# Editing a nanobody against an HPr family phosphocarrier protein

The target, an HPr family phosphocarrier protein from Lachnospiraceae: MANKTITVKNALDTRQAALFVQTASKFKSDVKISINDKMVNAKSLMCIISLGLAEGIEATISAEGEDAEQAVNEVAAVIC

The starting nanobody (VHH): EVQLVESGGGLVQPGGSLRLSCTASGMTSDNYLIGWYRQAPGNQRELAATINSEGSTYYADSVKGRFTISRDKNTVYLQMNSLKPEDTAVYYCHLLLILSSGGFVDYWGQGTQVTVSS

Predicted starting complex, target first:
């Protein structure tokens, strides 16, 4: 299990949300992202769109699996 | 090649309605998001509404309850009711295709002007 808390640098548009999902989907680990105790699957584009990642919001990326550390770091880099 | 054909913009008075349409041709995937971004003068482009291939919808808070996105085959519609001057913007159809390879590609329409003014 790996976790990383970051502050969202820029609000995600649909293209950046797709890049986020694509990046998370590269990894075998289960990848989740949470805001205000709402946790969603980072590999689901509509969930990421609906979550509303706005500039300045604190989000926690978590991953569980064999590549969890790499997953958390690469996914976090898309939004911070 | 994917092409997006937009129509439906124009000038209306506050409280009026418009219906935008966007027809997508040449799509190679049945896994997608299609919807509308808008850009007012001096502002960044913002997502107003989008719908996925399964029919799930998203609306920005600024348009909830007034705009309705719907899809009929390859055509997406944005019904805009109770229009306000702050809805004045160029509205862009945006298609995001999710490829079977796991990648994605997106396409933009040329934009249609919506002006809400007395």

The target's site comprised two helical stretches: Thr14, Arg15, Ala17, Ala18, Val21 and Gln22 in one, and Leu45, Met46, Ile49 and Ser50 in the other. Numbering is sequential along each chain, and edited residues always belong to the binder. All structures and binding changes here were computed predictions, not laboratory observations.

## Trial 1: Tyr58→Asn, Asp106→Pro

The starting design, the first parent, could not be placed reliably on the target, so Tyr58 (in the CDR2 loop) and Asp106 (CDR3) had no assignable contacts. The variant scored below it. It also lacked a reliable pose, leaving the drop unexplained.

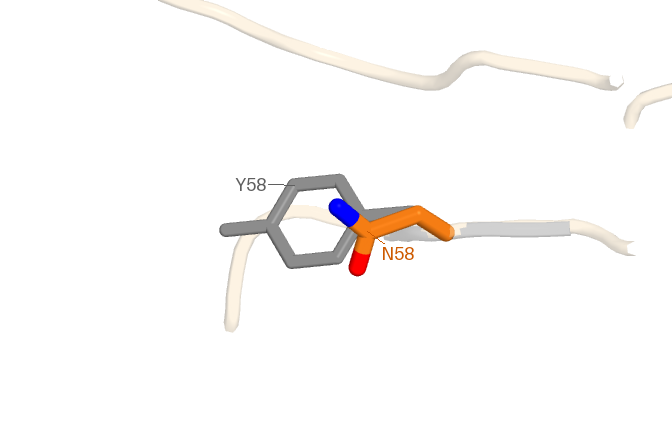
Tyr58→Asn, with the old side chain gray and the new one orange; target residues, blue in other close-ups, are too distant to appear. Here and below, any dashes link polar atoms that lie close in one sampled model; some don't hold up in repeat predictions, and the text doesn't count them.

## Trial 2: Thr28→Ile, Asn31→Val, Thr57→Ala

Polar Thr28 and Asn31 (CDR1) and Thr57 (CDR2), none with known contacts, became nonpolar. The set was predicted to be harmless but no improvement, and was not kept. Ala57 grazed target Met46, while Ile28 and Val31 found no lasting partner.

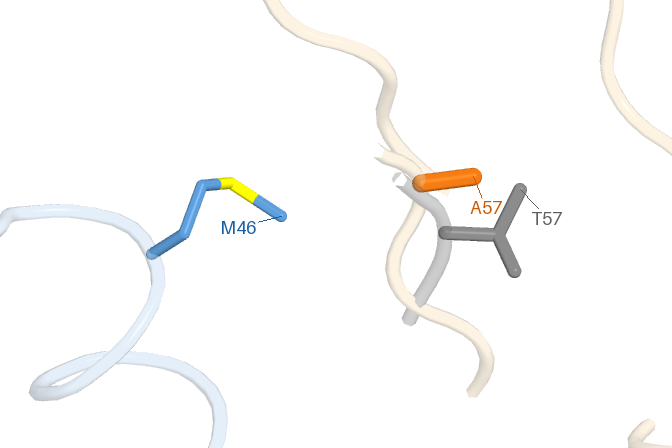
Thr57→Ala beside target Met46.

## Trial 3: Leu96→Tyr, Gly103→Ser

Both edits fell in CDR3 of the still unplaced parent. Predicted affinity increased, and the variant became the parent.

Tyr96 hydrogen-bonded to the backbone of target Thr14 and lay against target Thr14, Leu45 and Ile49, whereas Ser103 only brushed target Gln22. Tyrosine probably contributed more, since its ring can cover nonpolar side chains while its hydroxyl reaches a backbone partner, but the edits were not separated.

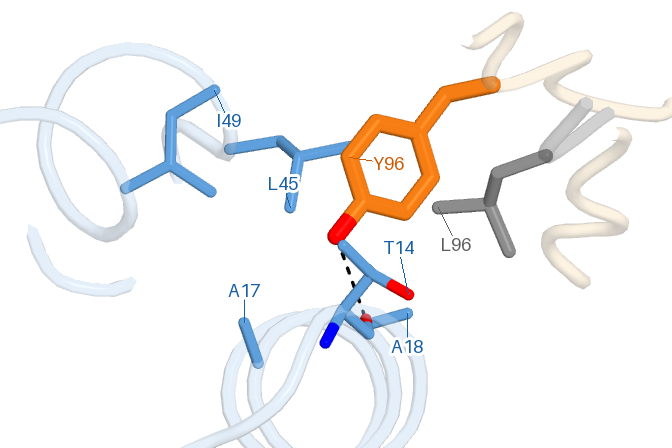
Leu96→Tyr among target Thr14, Ala17, Ala18, Leu45 and Ile49.

## Trial 4: Tyr58→Gly, Phe104→Tyr

Tyr58 had rested on target Met46 and Ser50, and Phe104 (CDR3) on target Ala18, Val21, Gln22 and Leu45. The modelled interaction got much weaker, and the parent stayed. No dependable pose emerged. Glycine removed a packing ring, and the added hydroxyl at 104 may have fitted poorly in largely nonpolar surroundings; either could have been responsible.

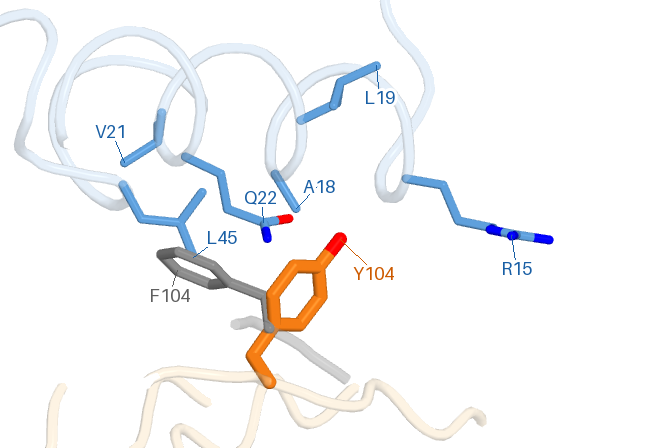
Phe104→Tyr with target Ala18, Val21, Gln22 and Leu45.

## Trial 5: Tyr96→Pro, Phe104→Trp

Tyr96 and Phe104 had each bridged the target's two helical stretches, sharing its Leu45. Replacing both was predicted to be very harmful, and neither edit was kept. The variant's placement was uncertain. Proline cannot supply tyrosine's aromatic face or hydroxyl and constrains the backbone, while tryptophan may have been too bulky.

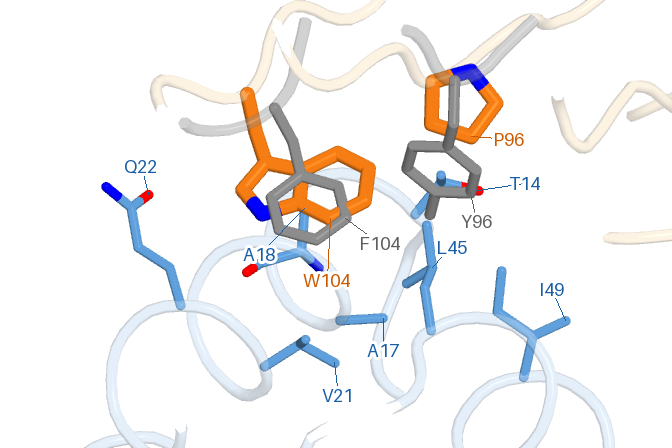
Tyr96→Pro and Phe104→Trp with target Thr14, Ala18, Val21, Gln22, Leu45 and Ile49.

## Trial 6: Ser56→Lys, Ile98→Leu

Ser56 (CDR2) had leaned on target Met46, and Ile98 (CDR3) had made no consistent contact. The variant scored above the parent and replaced it. Lys56 only skimmed target Met46, and Leu98 still had no regular partner, so the contacts did not explain the gain.

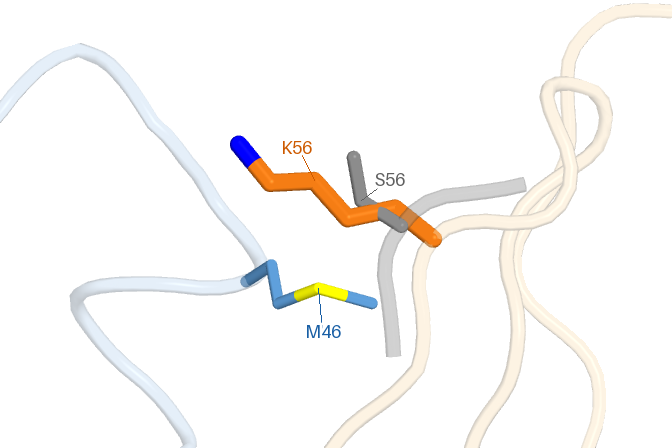
Ser56→Lys near target Met46.

## Trial 7: Thr50→Glu, Tyr96→Phe

Thr50 (CDR2) had lightly touched target Met46 and Ile49, while Tyr96 had bonded to target Thr14. Predicted affinity decreased sharply, leaving the parent in place. No pose could be trusted. Phenylalanine lacks the hydrogen-bonding hydroxyl, and glutamate may have brought a charge against nonpolar surface, where shedding water is costly.

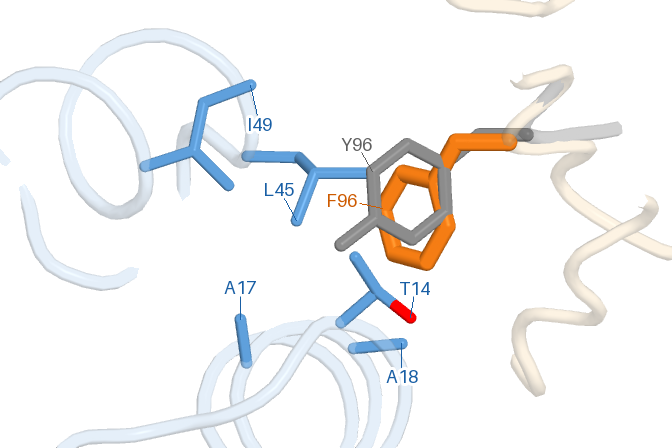
Tyr96→Phe with target Thr14, Leu45 and Ile49.

## Trial 8: Glu54→Ala, Tyr96→Leu, Ser103→Gly

Glu54 (CDR2) had no persistent contact, but in this parent Tyr96 and Ser103 hydrogen-bonded to target Thr14 and Gln22, respectively. The variant was expected to be a far weaker binder and was dropped. Like the starting design, it lacked a clear pose, plausibly because both edits from trial 3 had been undone.

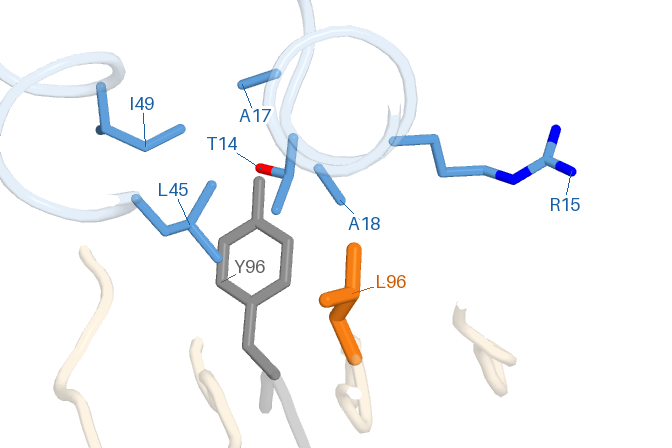
Tyr96→Leu with target Thr14, Arg15, Leu45 and Ile49.

## Trial 9: Leu33→Phe, Tyr58→His

Leu33 (CDR1) and Tyr58 had both pressed against target Met46, with Tyr58 also reaching target Ser50. The variant scored far below the parent and was discarded. Its contacts could not be assigned. Phenylalanine may have crowded the methionine, or the smaller, more polar histidine may have covered it poorly.

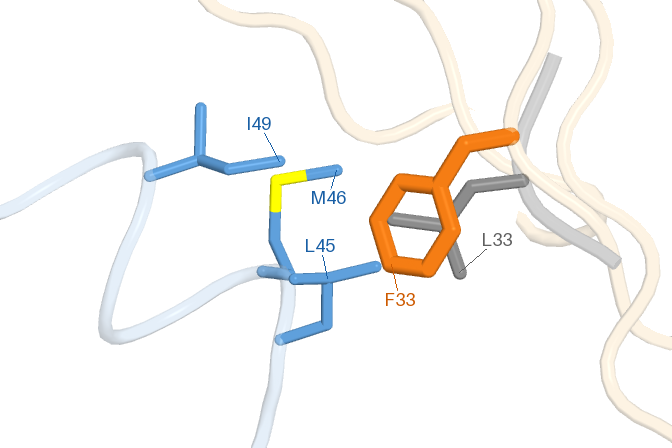
Leu33→Phe beside target Leu45, Met46 and Ile49.

## Trial 10: Asn31→Val, Asn52→Asp, Thr57→Ile

Asn52 (CDR2) had just reached target Met46; Asn31 and Thr57 had no stable contacts. The modelled interaction got much stronger, and all three edits were carried forward.

Asp52 now sat against target Met46, and the binder's unedited Tyr32 gained contact with target Leu45. Val31 and Ile57 had no steady partners. Aspartate has no special attraction to methionine, so the loops may instead have settled more favorably. No single edit could be credited.

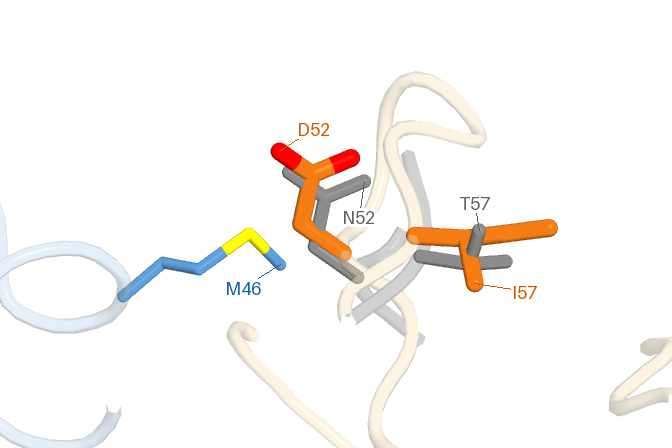
Asn52→Asp and Thr57→Ile with target Met46.

## Trial 11: Lys56→Ser, Tyr96→Leu

In the new parent, Lys56 lay against target Met46, and Tyr96 still engaged target Thr14, Leu45 and Ile49. Reverting both was predicted to be strongly harmful, so the parent remained.

Ser56 kept the methionine contact, but Leu96 met target Arg15 instead. Binder Leu33 and Tyr58 lost target Met46, and binder Leu47 lost target Ile49. Binder Tyr32, Tyr37 and Tyr58 gained target Ala18, Thr14 and Ile49, respectively, suggesting a shifted, poorer fit.

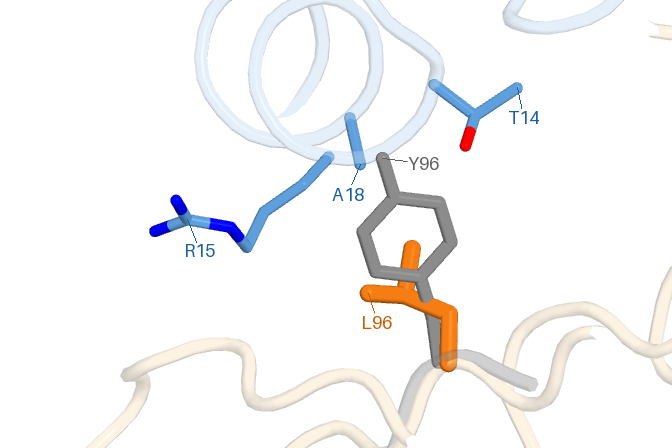
Tyr96→Leu with target Thr14, Arg15 and Ala18.

## Trial 12: Leu33→Tyr, Asp52→Leu

Leu33 had covered target Leu45 and Met46, and Asp52 also adjoined that methionine. Predicted affinity decreased greatly, and the edits were dropped. No reliable pose remained. As in trial 9, an aromatic ring at 33 may have been too large, although losing Asp52 could equally have mattered.

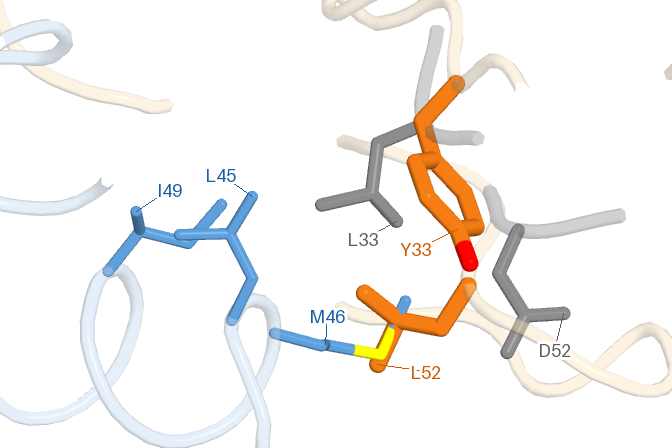
Leu33→Tyr and Asp52→Leu with target Leu45, Met46 and Ile49.

## Trial 13: Thr50→Ile, Tyr96→Phe, Asp106→Asn

Thr50 had grazed target Met46 and Ile49; Tyr96 and Asp106 had both hydrogen-bonded to target Thr14. The variant scored far below the parent, which was retained.

Ile50 packed more fully, Asn106 still bonded to target Thr14, and Phe96 preserved the ring's contacts. However, the bond from position 96 to the target backbone vanished, and binder Tyr58 left target Met46. The missing hydroxyl was a plausible cause, though extra bulk at 50 or lost charge at 106 may have contributed.

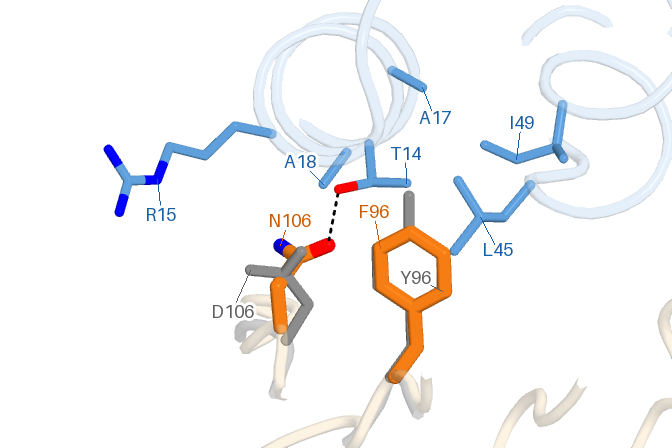
Tyr96→Phe and Asp106→Asn with target Thr14, Arg15, Leu45 and Ile49.

## Trial 14: Asp52→Asn, Tyr96→Leu

Asp52 had contacted target Met46, and Tyr96 had spanned target Thr14, Leu45 and Ile49. The modelled interaction became far weaker, and the parent stood. Asn52 retained its contact, but Leu96 moved to target Arg15, and most of trial 11's rearrangement recurred. That repetition pointed to the shared edit, Tyr96→Leu.

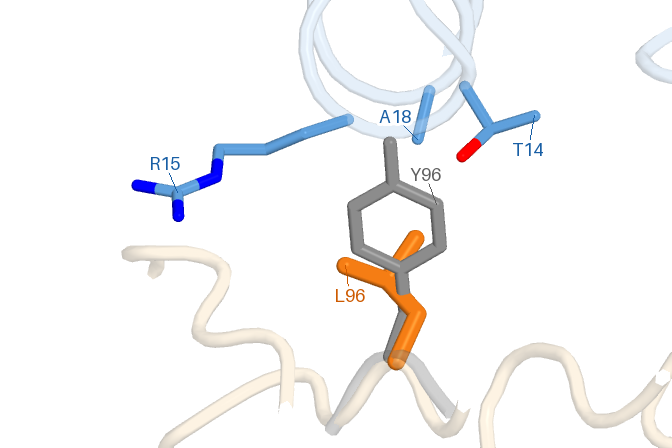
Tyr96→Leu near target Thr14, Arg15 and Ala18.

## Trial 15: His94→Leu, Tyr96→Trp

His94 (CDR3) had flanked target Thr14 alongside Tyr96. The variant was expected to be a much weaker binder and was set aside. It could not be positioned with confidence. Tryptophan's larger ring may not have reproduced tyrosine's hydrogen-bond geometry, and leucine may have disturbed the packing at 94.

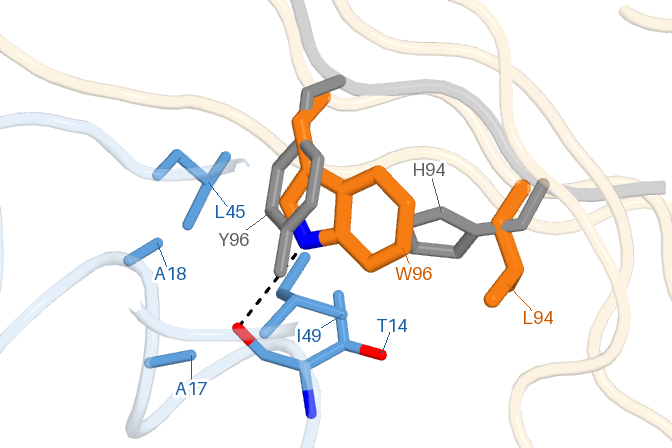
His94→Leu and Tyr96→Trp with target Thr14, Leu45 and Ile49.

## Trial 16: Lys56→Met, Gly102→Thr

Lys56 had rested on target Met46, and Gly102 (CDR3) had brushed target Gln22. The pair was predicted to be very harmful and was not kept. With no clear pose, contacts offered no explanation. Threonine may have blocked a loop shape open to glycine, or lysine's charge may have mattered.

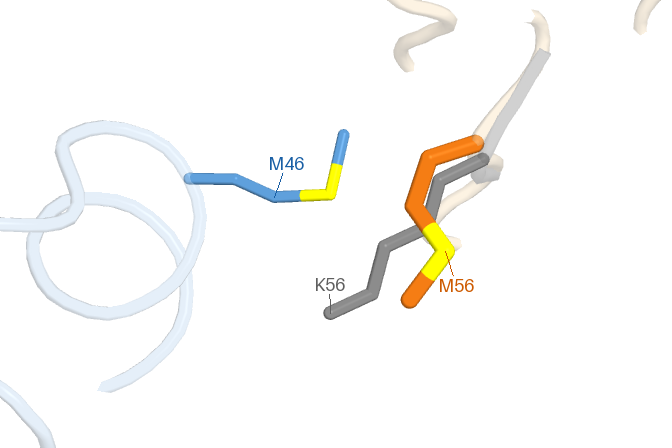
Lys56→Met beside target Met46.

## The resulting design

The best design came from trial 10: EVQLVESGGGLVQPGGSLRLSCTASGMTSDVYLIGWYRQAPGNQRELAATIDSEGKIYYADSVKGRFTISRDKNTVYLQMNSLKPEDTAVYYCHLYLLLSSGSFVDYWGQGTQVTVSS

It carried Asn31→Val, Asn52→Asp, Ser56→Lys, Thr57→Ile, Leu96→Tyr, Ile98→Leu and Gly103→Ser. It scored far above the start, with moderate confidence in its predicted interface.

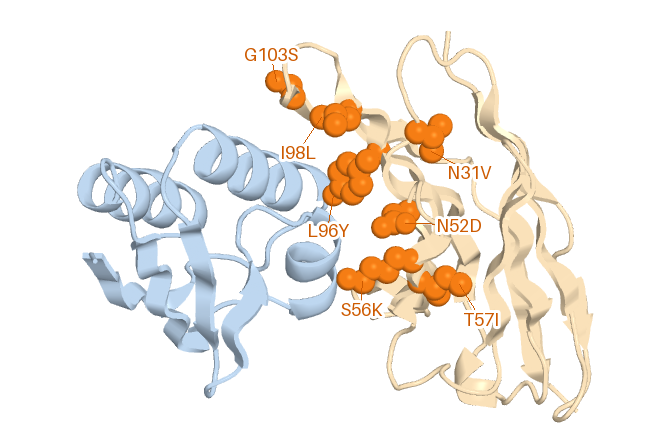
The final complex, with the target pale blue, the binder pale orange and side chains that differ from the start as orange spheres.

## What this target wants from a binder

The predictions most consistently favored tyrosine at binder position 96, combining packing against target Leu45 and Ile49 with a hydrogen bond to the backbone of target Thr14. Every variant replacing it scored far lower, although each carried other edits. Binder Asp106 also bonded to that threonine, surrounded by binder His94 and framework Tyr37 and Trp108.

They also favored nonpolar cover: binder Phe104 over target Ala18, Val21 and Leu45, with a backbone hydrogen bond to target Gln22, and binder Tyr32 and Leu47 on target Leu45 and Ile49, respectively. Around target Met46, the preferred binder residues were mixed: aliphatic Leu33, aromatic Tyr58, and charged Asp52 and Lys56.

On the evidence of combined edits only, the predictions disfavored aromatic rings at 33, smaller residues at 58, larger ones at 102 or 104, and glutamate or isoleucine at 50. Extra hydrophobic bulk was no dependable route to higher predicted affinity.